# Substitutions in a helical minibinder against 5-formyltetrahydrofolate cyclo-ligase

The target was a Bacteroidales 5-formyltetrahydrofolate cyclo-ligase, an enzyme of folate metabolism.

Target sequence: MFSERNKDVITRKTELRKEIADLKKQIPLEQKQQEARAVFGKVETLPEFKSAENILLYWSTSDELPTHEIIEKWSVKKQIILPTVVGEKLILKPYMPGKNMKKGALGIWEPDTEDNFTGDIDLMIIPGIAFDSDKNRLGRGKAFYDRFLANKRLVKIGVGFDLQLLPRIPSEKSDIKMDKVITASHLIE

Starting binder, a two-helix design of 64 residues: MRSEEELEALHDRVSEARADAFELLKSGKLSEEDLERVYALARELNAERQAVIRARREARRRQQ

A model of the two together, with the target as the first chain:
């Protein structure tokens, strides 16, 4: 539990990232998959999802809410777009169903294509370290999504495991808020 | 000019055609390049559709 009295925001963010990382290691794989199916089942009911064509999603790492199954499912009828990082910039790649993935810069998996996506994003589904009831998001500390979202208006849904949704997280005024936060057990609008 | 209802119906048909194109890819009857062209065409059609949706959303926001 954080003590707000004696710590600055940067220190509290660093401590929370470590605490959440340790907790995520204890989630069994079967539970991770169950939570992912529940989250994306809720997303599928949303008008924002039904109307979207160009969906920016993420290729999950082992400690993120799993996306590989839902990427393949959705890519048949939607244009799924996945991020990669070149330098300090988020670069967008179109995903095609059955597409081979390759490991790009910084060890981030990306579609095996030279094509970049340059169109408009209709819906963004974003991972995070933690979220709260006010829809604040704590990221990994590299600010890739924050920089990408600067001067952009698009619908943003934060997704994660139940343990990543807290009553309150450390936040700054410059941090990007979500439009919704969805976990297996909760939908925050 | 197409209505939002017509654009939604067209989007639905294009989405089904895209799924059919993927089945053709899996059976060896379509190339990956041709599938990518189908997806690109679907995105172009969607641009008109999303412009209408955005305009309607903004109009509702201003009337509140």
């Amino acid at each position: 539990m954080f003590s707000e009295r004696n710590k600055d925001v940067i220190t509290r963010k660093t401590e929370l990232r470590k605490e959440i990382a340790d907790l995520k290691k204890q989630i069994p794989l079967e539970q991770k998959q169950q939570e992912a199916r529940a989250v994306f089942g809720k997303v599928e009911t949303l008008p924002e999802f039904k109307s979207a064509e160009n969906i920016l999603l993420y290729w999950s790492t082992s400690d993120e809410l799993p996306t590989h199954e839902i990427i393949e499912k959705w890519s048949v009828k939607k244009q799924i777009i996945l991020p990669t990082v070149v330098g300090e910039k988020l670069i967008l790649k179109p995903y095609m169903p059955g597409k081979n993935m390759k490991k790009g810069a910084l060890g981030i998996w990306e579609p095996d294509t030279e094509d970049n996506f340059t169109g408009d994003i209709d819906l963004m589904i974003i991972p995070g370290i933690a979220f709260d009831s006010d829809k604040n998001r704590l990221g990994r500390g590299k600010a890739f999504y924050d920089r990408f979202l600067a001067n952009k208006r698009l619908v943003k849904i934060g997704v994660g495991f139940d343990l990543q949704l807290l009553p309150r997280i450390p936040s700054e005024k410059s941090d990007i808020k979500m439009d919704k936060v969805i976990t297996a057990s909760h939908l925050i609008e | 000019m197409r209505s939002e209802e017509e654009l939604e119906a067209l989007h639905d048909r294009v989405s089904e055609a895209r799924a059919d194109a993927f089945e053709l890819l899996k059976s060896g009857k379509l190339s990956e390049e041709d599938l990518e062209r189908v997806y690109a065409l679907a995105r172009e059609l969607n641009a008109e559709r999303q412009a209408v949706i955005r305009a309607r959303r903004e109009a509702r926001r201003r009337q509140q």

The target site combined a helix end (Ser75 to Lys77), a loop bearing Met96, Pro97 and Lys99, and a polar stretch including Ser51, Glu53, Asp120 and Asp122. All structures, and all judgments of whether binding rose, fell or held, came from computation rather than measurement. Each mutant was built on and compared with the baseline, the best design up to that point.

## Glu16Asp + Arg43Ala

Glu16Asp + Arg43Ala was predicted to be damaging. In the first helix, Glu16 had formed a salt bridge with target Lys77; in the second, Arg43 had hydrogen-bonded to target Gln79 and lain against Phe117. The mutant could not be placed reliably. Aspartate shortens the reach and alanine removes most of the side chain, so either could have been responsible.

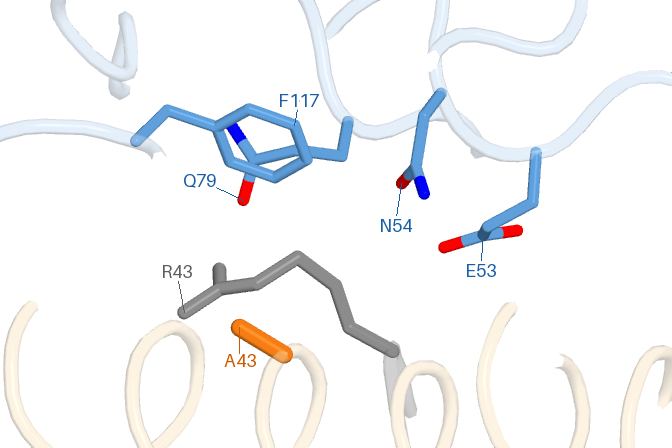
Arg43Ala near target Glu53, Asn54, Gln79 and Phe117, with the old side chain gray, the new one orange and target residues blue. Here and below, any dashes link polar atoms that lie close in one sampled model; the discussion ignores those that don't recur across predictions.

## Leu35Phe

With Leu35Phe, computed binding went down sharply. Leu35, in the second helix, had rested against target Met96, and the mutant had no dependable binding mode. Both side chains are hydrophobic, so the larger, rigid ring was probably a problem of shape.

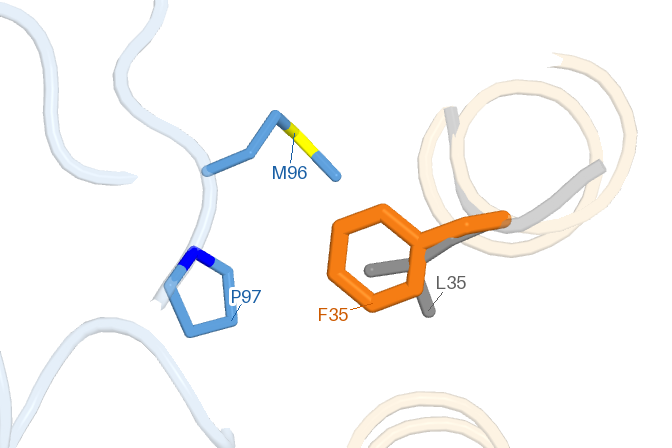
Leu35Phe overlaid on the earlier pose, beside target Met96 and Pro97.

## Arg18Asp

Arg18Asp scored far below the baseline. From the first helix, Arg18 had made a salt bridge with target Glu53, hydrogen-bonded to the Lys77 backbone and lain along Lys77 and Lys78. The mutant's placement was uncertain, but a short acid would be expected to lose those bonds and repel Glu53.

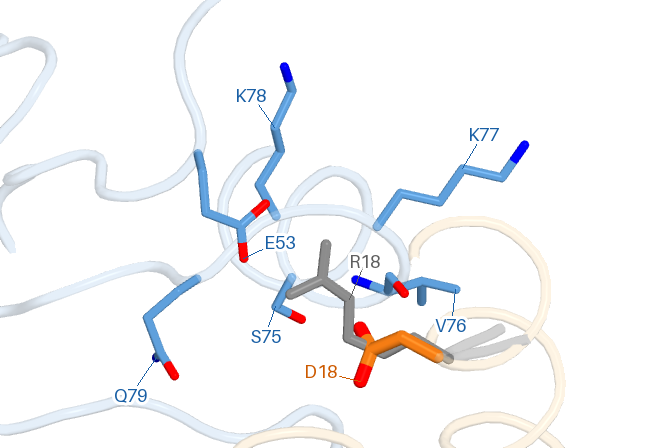
Arg18Asp overlaid on the earlier pose, with target Glu53 and Ser75 through Gln79.

## Glu36Val

Glu36Val was predicted to be tolerated, with little change, and was not kept. Glu36, in the second helix, had touched target Met96 and paired with Lys99, but also sat near the like-charged Asp115. Valine only grazed Met96, and binder Arg43 stopped leaning on Gln79. Relief of the repulsion may have offset these losses.

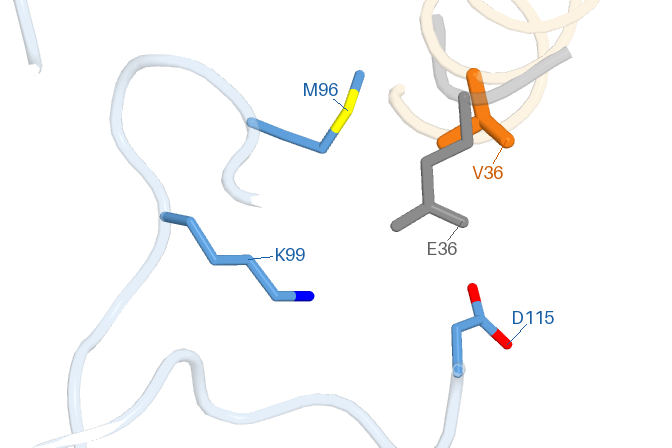
Glu36Val with target Met96, Lys99 and Asp115.

## Arg18Trp

The modelled interaction got weaker with Arg18Trp, and no trustworthy pose emerged. Tryptophan offers a broad surface and a hydrogen-bond donor, but no charge to pair with target Glu53. Bulk apparently could not replace arginine's chemistry.

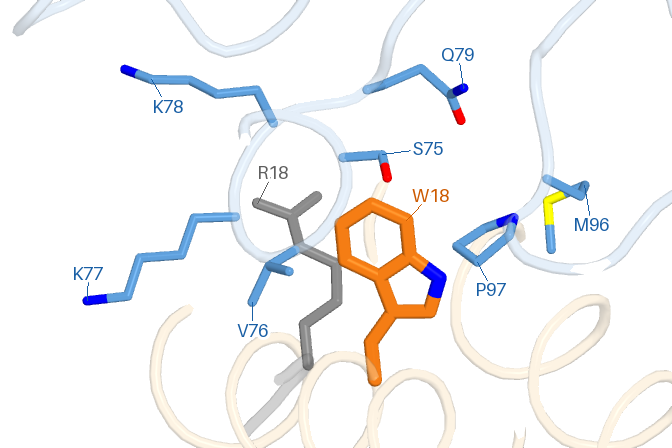
Arg18Trp with target Ser75 through Gln79, Met96 and Pro97.

## Glu32Phe + Ala59Glu

Glu32Phe + Ala59Glu scored above the baseline, and both substitutions were carried forward. Both lay in the second helix. Glu32 had only brushed target Lys99, whereas Phe32 settled against Met96 and Lys99, whose long side chains offer nonpolar surface to a ring. Position 59 made no persistent target contact in either form. The new packing was the likelier explanation, although neither change was tested alone.

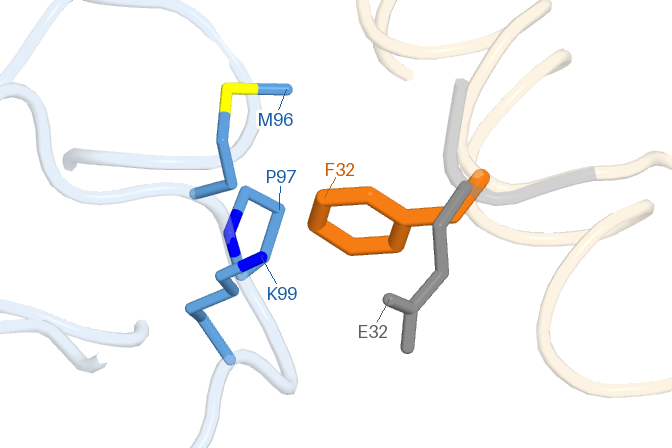
Glu32Phe beside target Met96, Pro97 and Lys99.

## Arg18Gln

Computed binding fell steeply with Arg18Gln, leaving the binder's position unresolved. Glutamine can donate hydrogen bonds, but it is neutral and shorter than arginine. Presumably it could not span target Glu53 and the Lys77 backbone as Arg18 had.

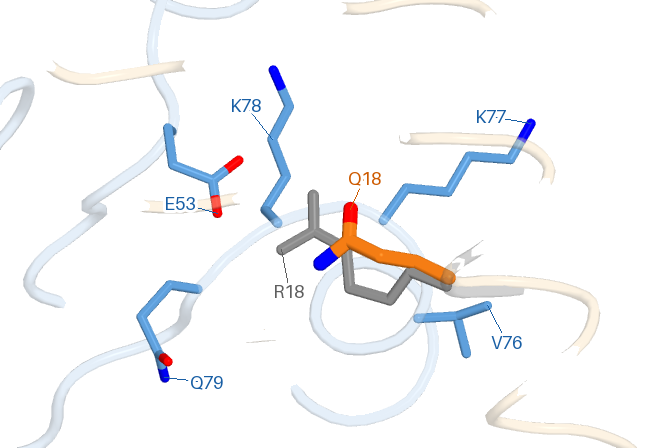
Arg18Gln overlaid on the earlier pose, with target Glu53 and Val76 through Gln79.

## Arg18Tyr + Phe32Glu

Arg18Tyr + Phe32Glu was predicted to be severely damaging. It removed both the charge that paired with target Glu53 and the ring that covered Met96 and Lys99, and gave no reliable complex. Since the starting design had accommodated Glu32, suspicion fell mainly on Tyr18, though the effects were not separated.

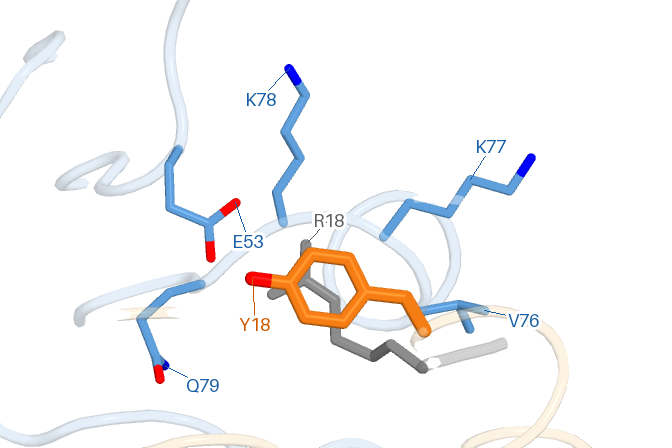
Arg18Tyr overlaid on the earlier pose, with target Glu53 and Val76 through Gln79.

## Arg49Trp

The modelled interaction became much weaker with Arg49Trp. Arg49, late in the second helix, had lain against target Ser51 and hydrogen-bonded to its backbone. No convincing pose was found for the mutant. A rigid indole may have fitted this polar edge poorly, where flexible arginine could adapt.

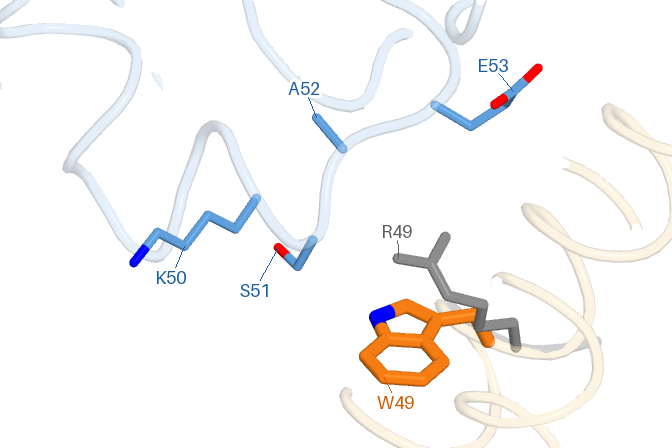
Arg49Trp overlaid on the earlier pose, beside target Lys50 through Glu53.

## Gln50His

Gln50His was predicted to be advantageous and joined the baseline. In the second helix, Gln50 had hydrogen-bonded to the target Ser51 backbone and touched Asp122. His50 instead lay against Asp120 and hydrogen-bonded to Asp122, a plausible role for an imidazole beside carboxylates.

The wider interface shifted too. Binder Ala19 gained a backbone hydrogen bond with target Val76, Phe32 reached Gly98, His11 pressed against Glu53, and Glu36 was no longer close to Asp115. Meanwhile binder Asn46 and Arg49 lost their hydrogen bonds to Asp122 and Ser51, respectively. The gain may therefore have reflected a general reseating.

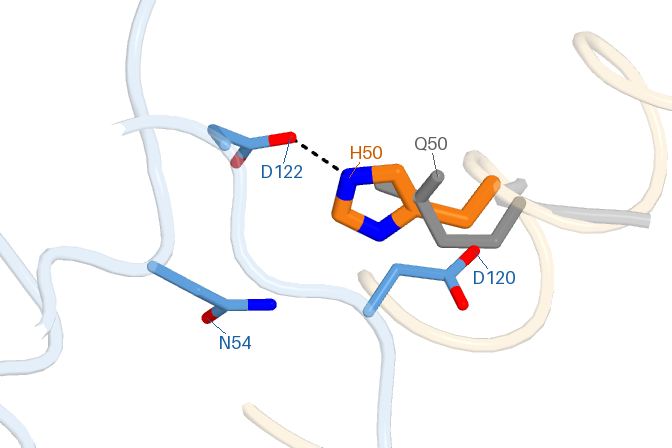
Gln50His with target Asn54, Asp120 and Asp122, the old binder overlaid on the new pose.

## His11Arg

Computed binding went up with His11Arg, which was retained. His11, early in the first helix, had touched and hydrogen-bonded to target Glu53. Arg11 lay against Ser51 instead, and binder Ser15 gained contact with Lys77. Positive charge near an acidic region might have helped, but Arg11 formed no salt bridge, and the contacts did not clearly explain the gain.

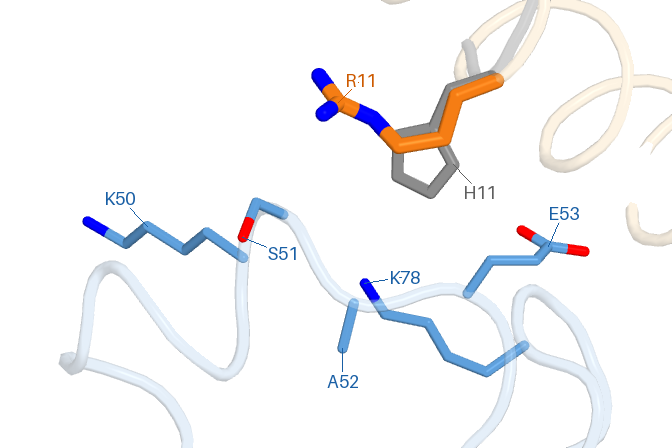
His11Arg with target Lys50 through Glu53 and Lys78.

## Arg18Tyr + Phe32Leu

Arg18Tyr + Phe32Leu scored far below the baseline and could not be positioned with confidence. Arg18 had still been bonded to target Glu53 and the Lys77 backbone, now lying along Lys78 and Gln79, while Phe32 had covered Met96, Gly98 and Lys99. Keeping position 32 hydrophobic did not rescue Tyr18, consistent with a need for arginine, although leucine could have carried its own cost.

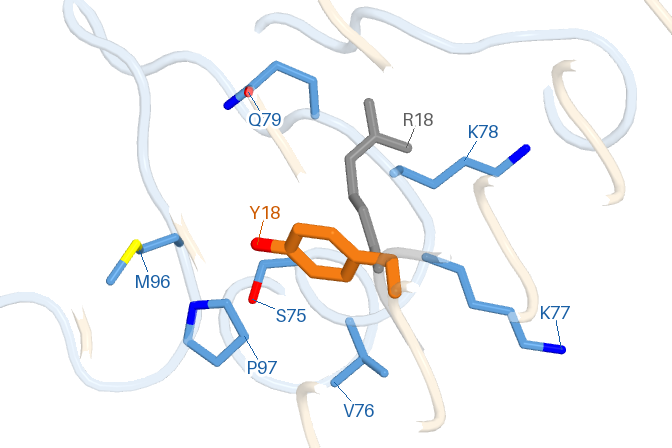
Arg18Tyr overlaid on the earlier pose, with target Ser75 through Gln79, Met96 and Pro97.

## Asn46Asp

Asn46Asp left computed binding about level and was not adopted. In the second helix, Asp46 kept asparagine's contact with target Glu53 and added a hydrogen bond to Asn54. It also brought negative charge close to Glu53 and Asp122, which may have cancelled the benefit.

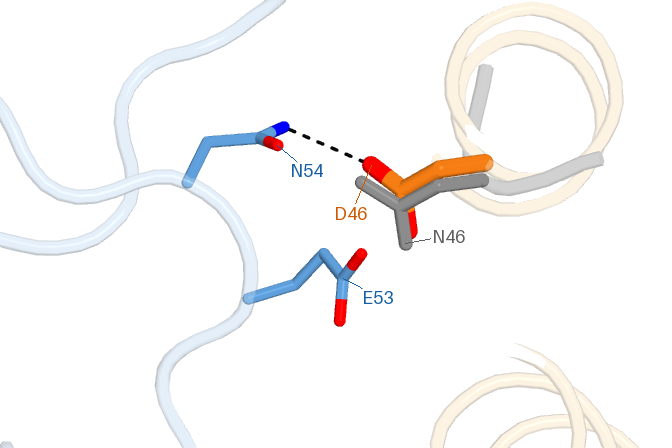
Asn46Asp beside target Glu53 and Asn54.

## Leu25Trp

Leu25Trp was predicted to be tolerated, without a gain, so leucine stayed. Leu25, in the first helix, had made no lasting target contact, whereas tryptophan reached Pro97 and Gly98. However, binder Ser15 lost its contact with Lys77, Phe32 left Lys99, and Tyr39 lost its hydrogen bond to the Val76 backbone. The new surface seemed to come at the expense of existing contacts.

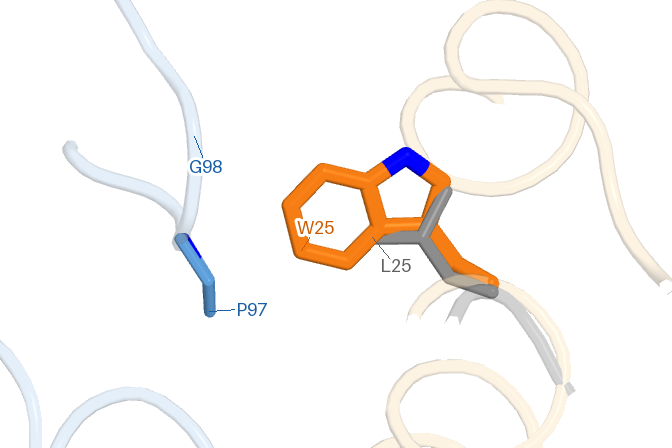
Leu25Trp beside target Pro97 and Gly98.

## Tyr39Glu

With Tyr39Glu, the modelled interaction weakened greatly. From the second helix, Tyr39 had hydrogen-bonded to the backbone of target Ser75 and Val76 while resting on Met96 and Pro97, linking two parts of the site. The mutant had no well-defined pose. Glutamate lacks the ring and, when charged, cannot donate to backbone carbonyls.

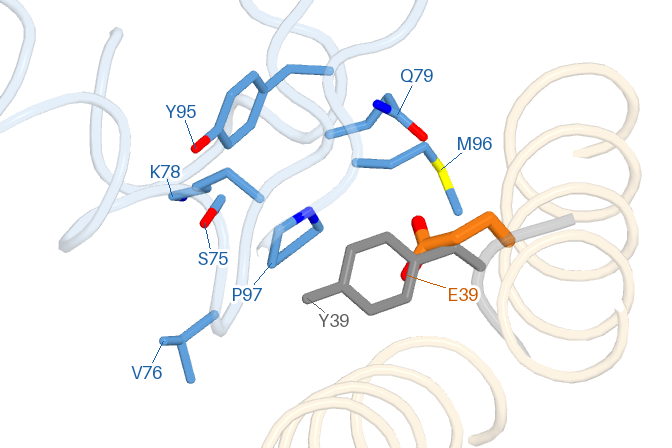
Tyr39Glu overlaid on the earlier pose, with target Ser75, Val76, Lys78, Gln79 and Tyr95 through Pro97.

## Tyr39Thr

Tyr39Thr was predicted to be strongly damaging, again without a dependable pose. Threonine keeps a hydroxyl, but probably too close to the helix to reach target Ser75 and Val76, and offers little surface to Met96 and Pro97. Together, the replacements suggested a need for tyrosine's combination of ring, reach and donor.

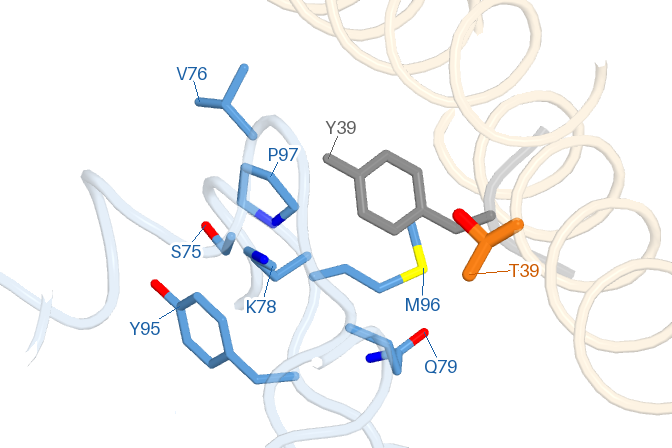
Tyr39Thr overlaid on the earlier pose, with target Ser75, Val76, Lys78, Gln79 and Tyr95 through Pro97.

## His11Arg + Glu32Phe + Gln50His + Ala59Glu

The best design carried His11Arg + Glu32Phe + Gln50His + Ala59Glu. Its predicted binding was far better than the starting design's, and its interface was modelled with confidence.

Final sequence: MRSEEELEALRDRVSEARADAFELLKSGKLSFEDLERVYALARELNAERHAVIRARREERRRQQ

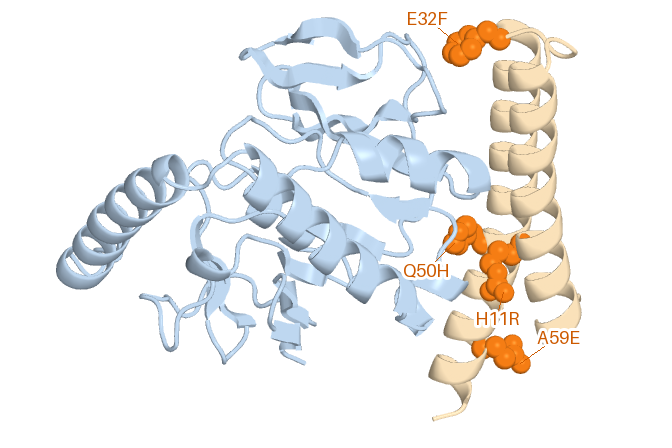
The final complex, with the target pale blue, the binder pale orange and side chains that differ from the start as orange spheres.

## What this target wants from a binder

The predictions favored Arg18, bridging target Glu53 and the Lys77 backbone, and Tyr39, joining the Ser75 and Val76 backbone to the Met96 loop. Every replacement tried at either position lowered computed binding. Around that loop they favored hydrophobic side chains of suitable size: Leu35 and probably Phe32, with Phe22 an untested contact on Val76 and Pro97.

Along the polar stretch they favored basic or hydrogen-donating side chains: Arg11 at target Ser51, His50 at Asp120 and Asp122, and Arg49, which finally paired with Asp122. The final model also paired binder Arg54 with Asp120, Arg43 with Asp115 and Glu16 with Lys77, though none was tested alone.

The predictions argued against aromatic bulk at binder positions 18, 35 and 49, short or acidic side chains at 18 and 39, and trimming Glu16 and Arg43 together. Positions 25, 36 and 46 each accepted a substitution without benefit, apparently because what was gained was given up elsewhere.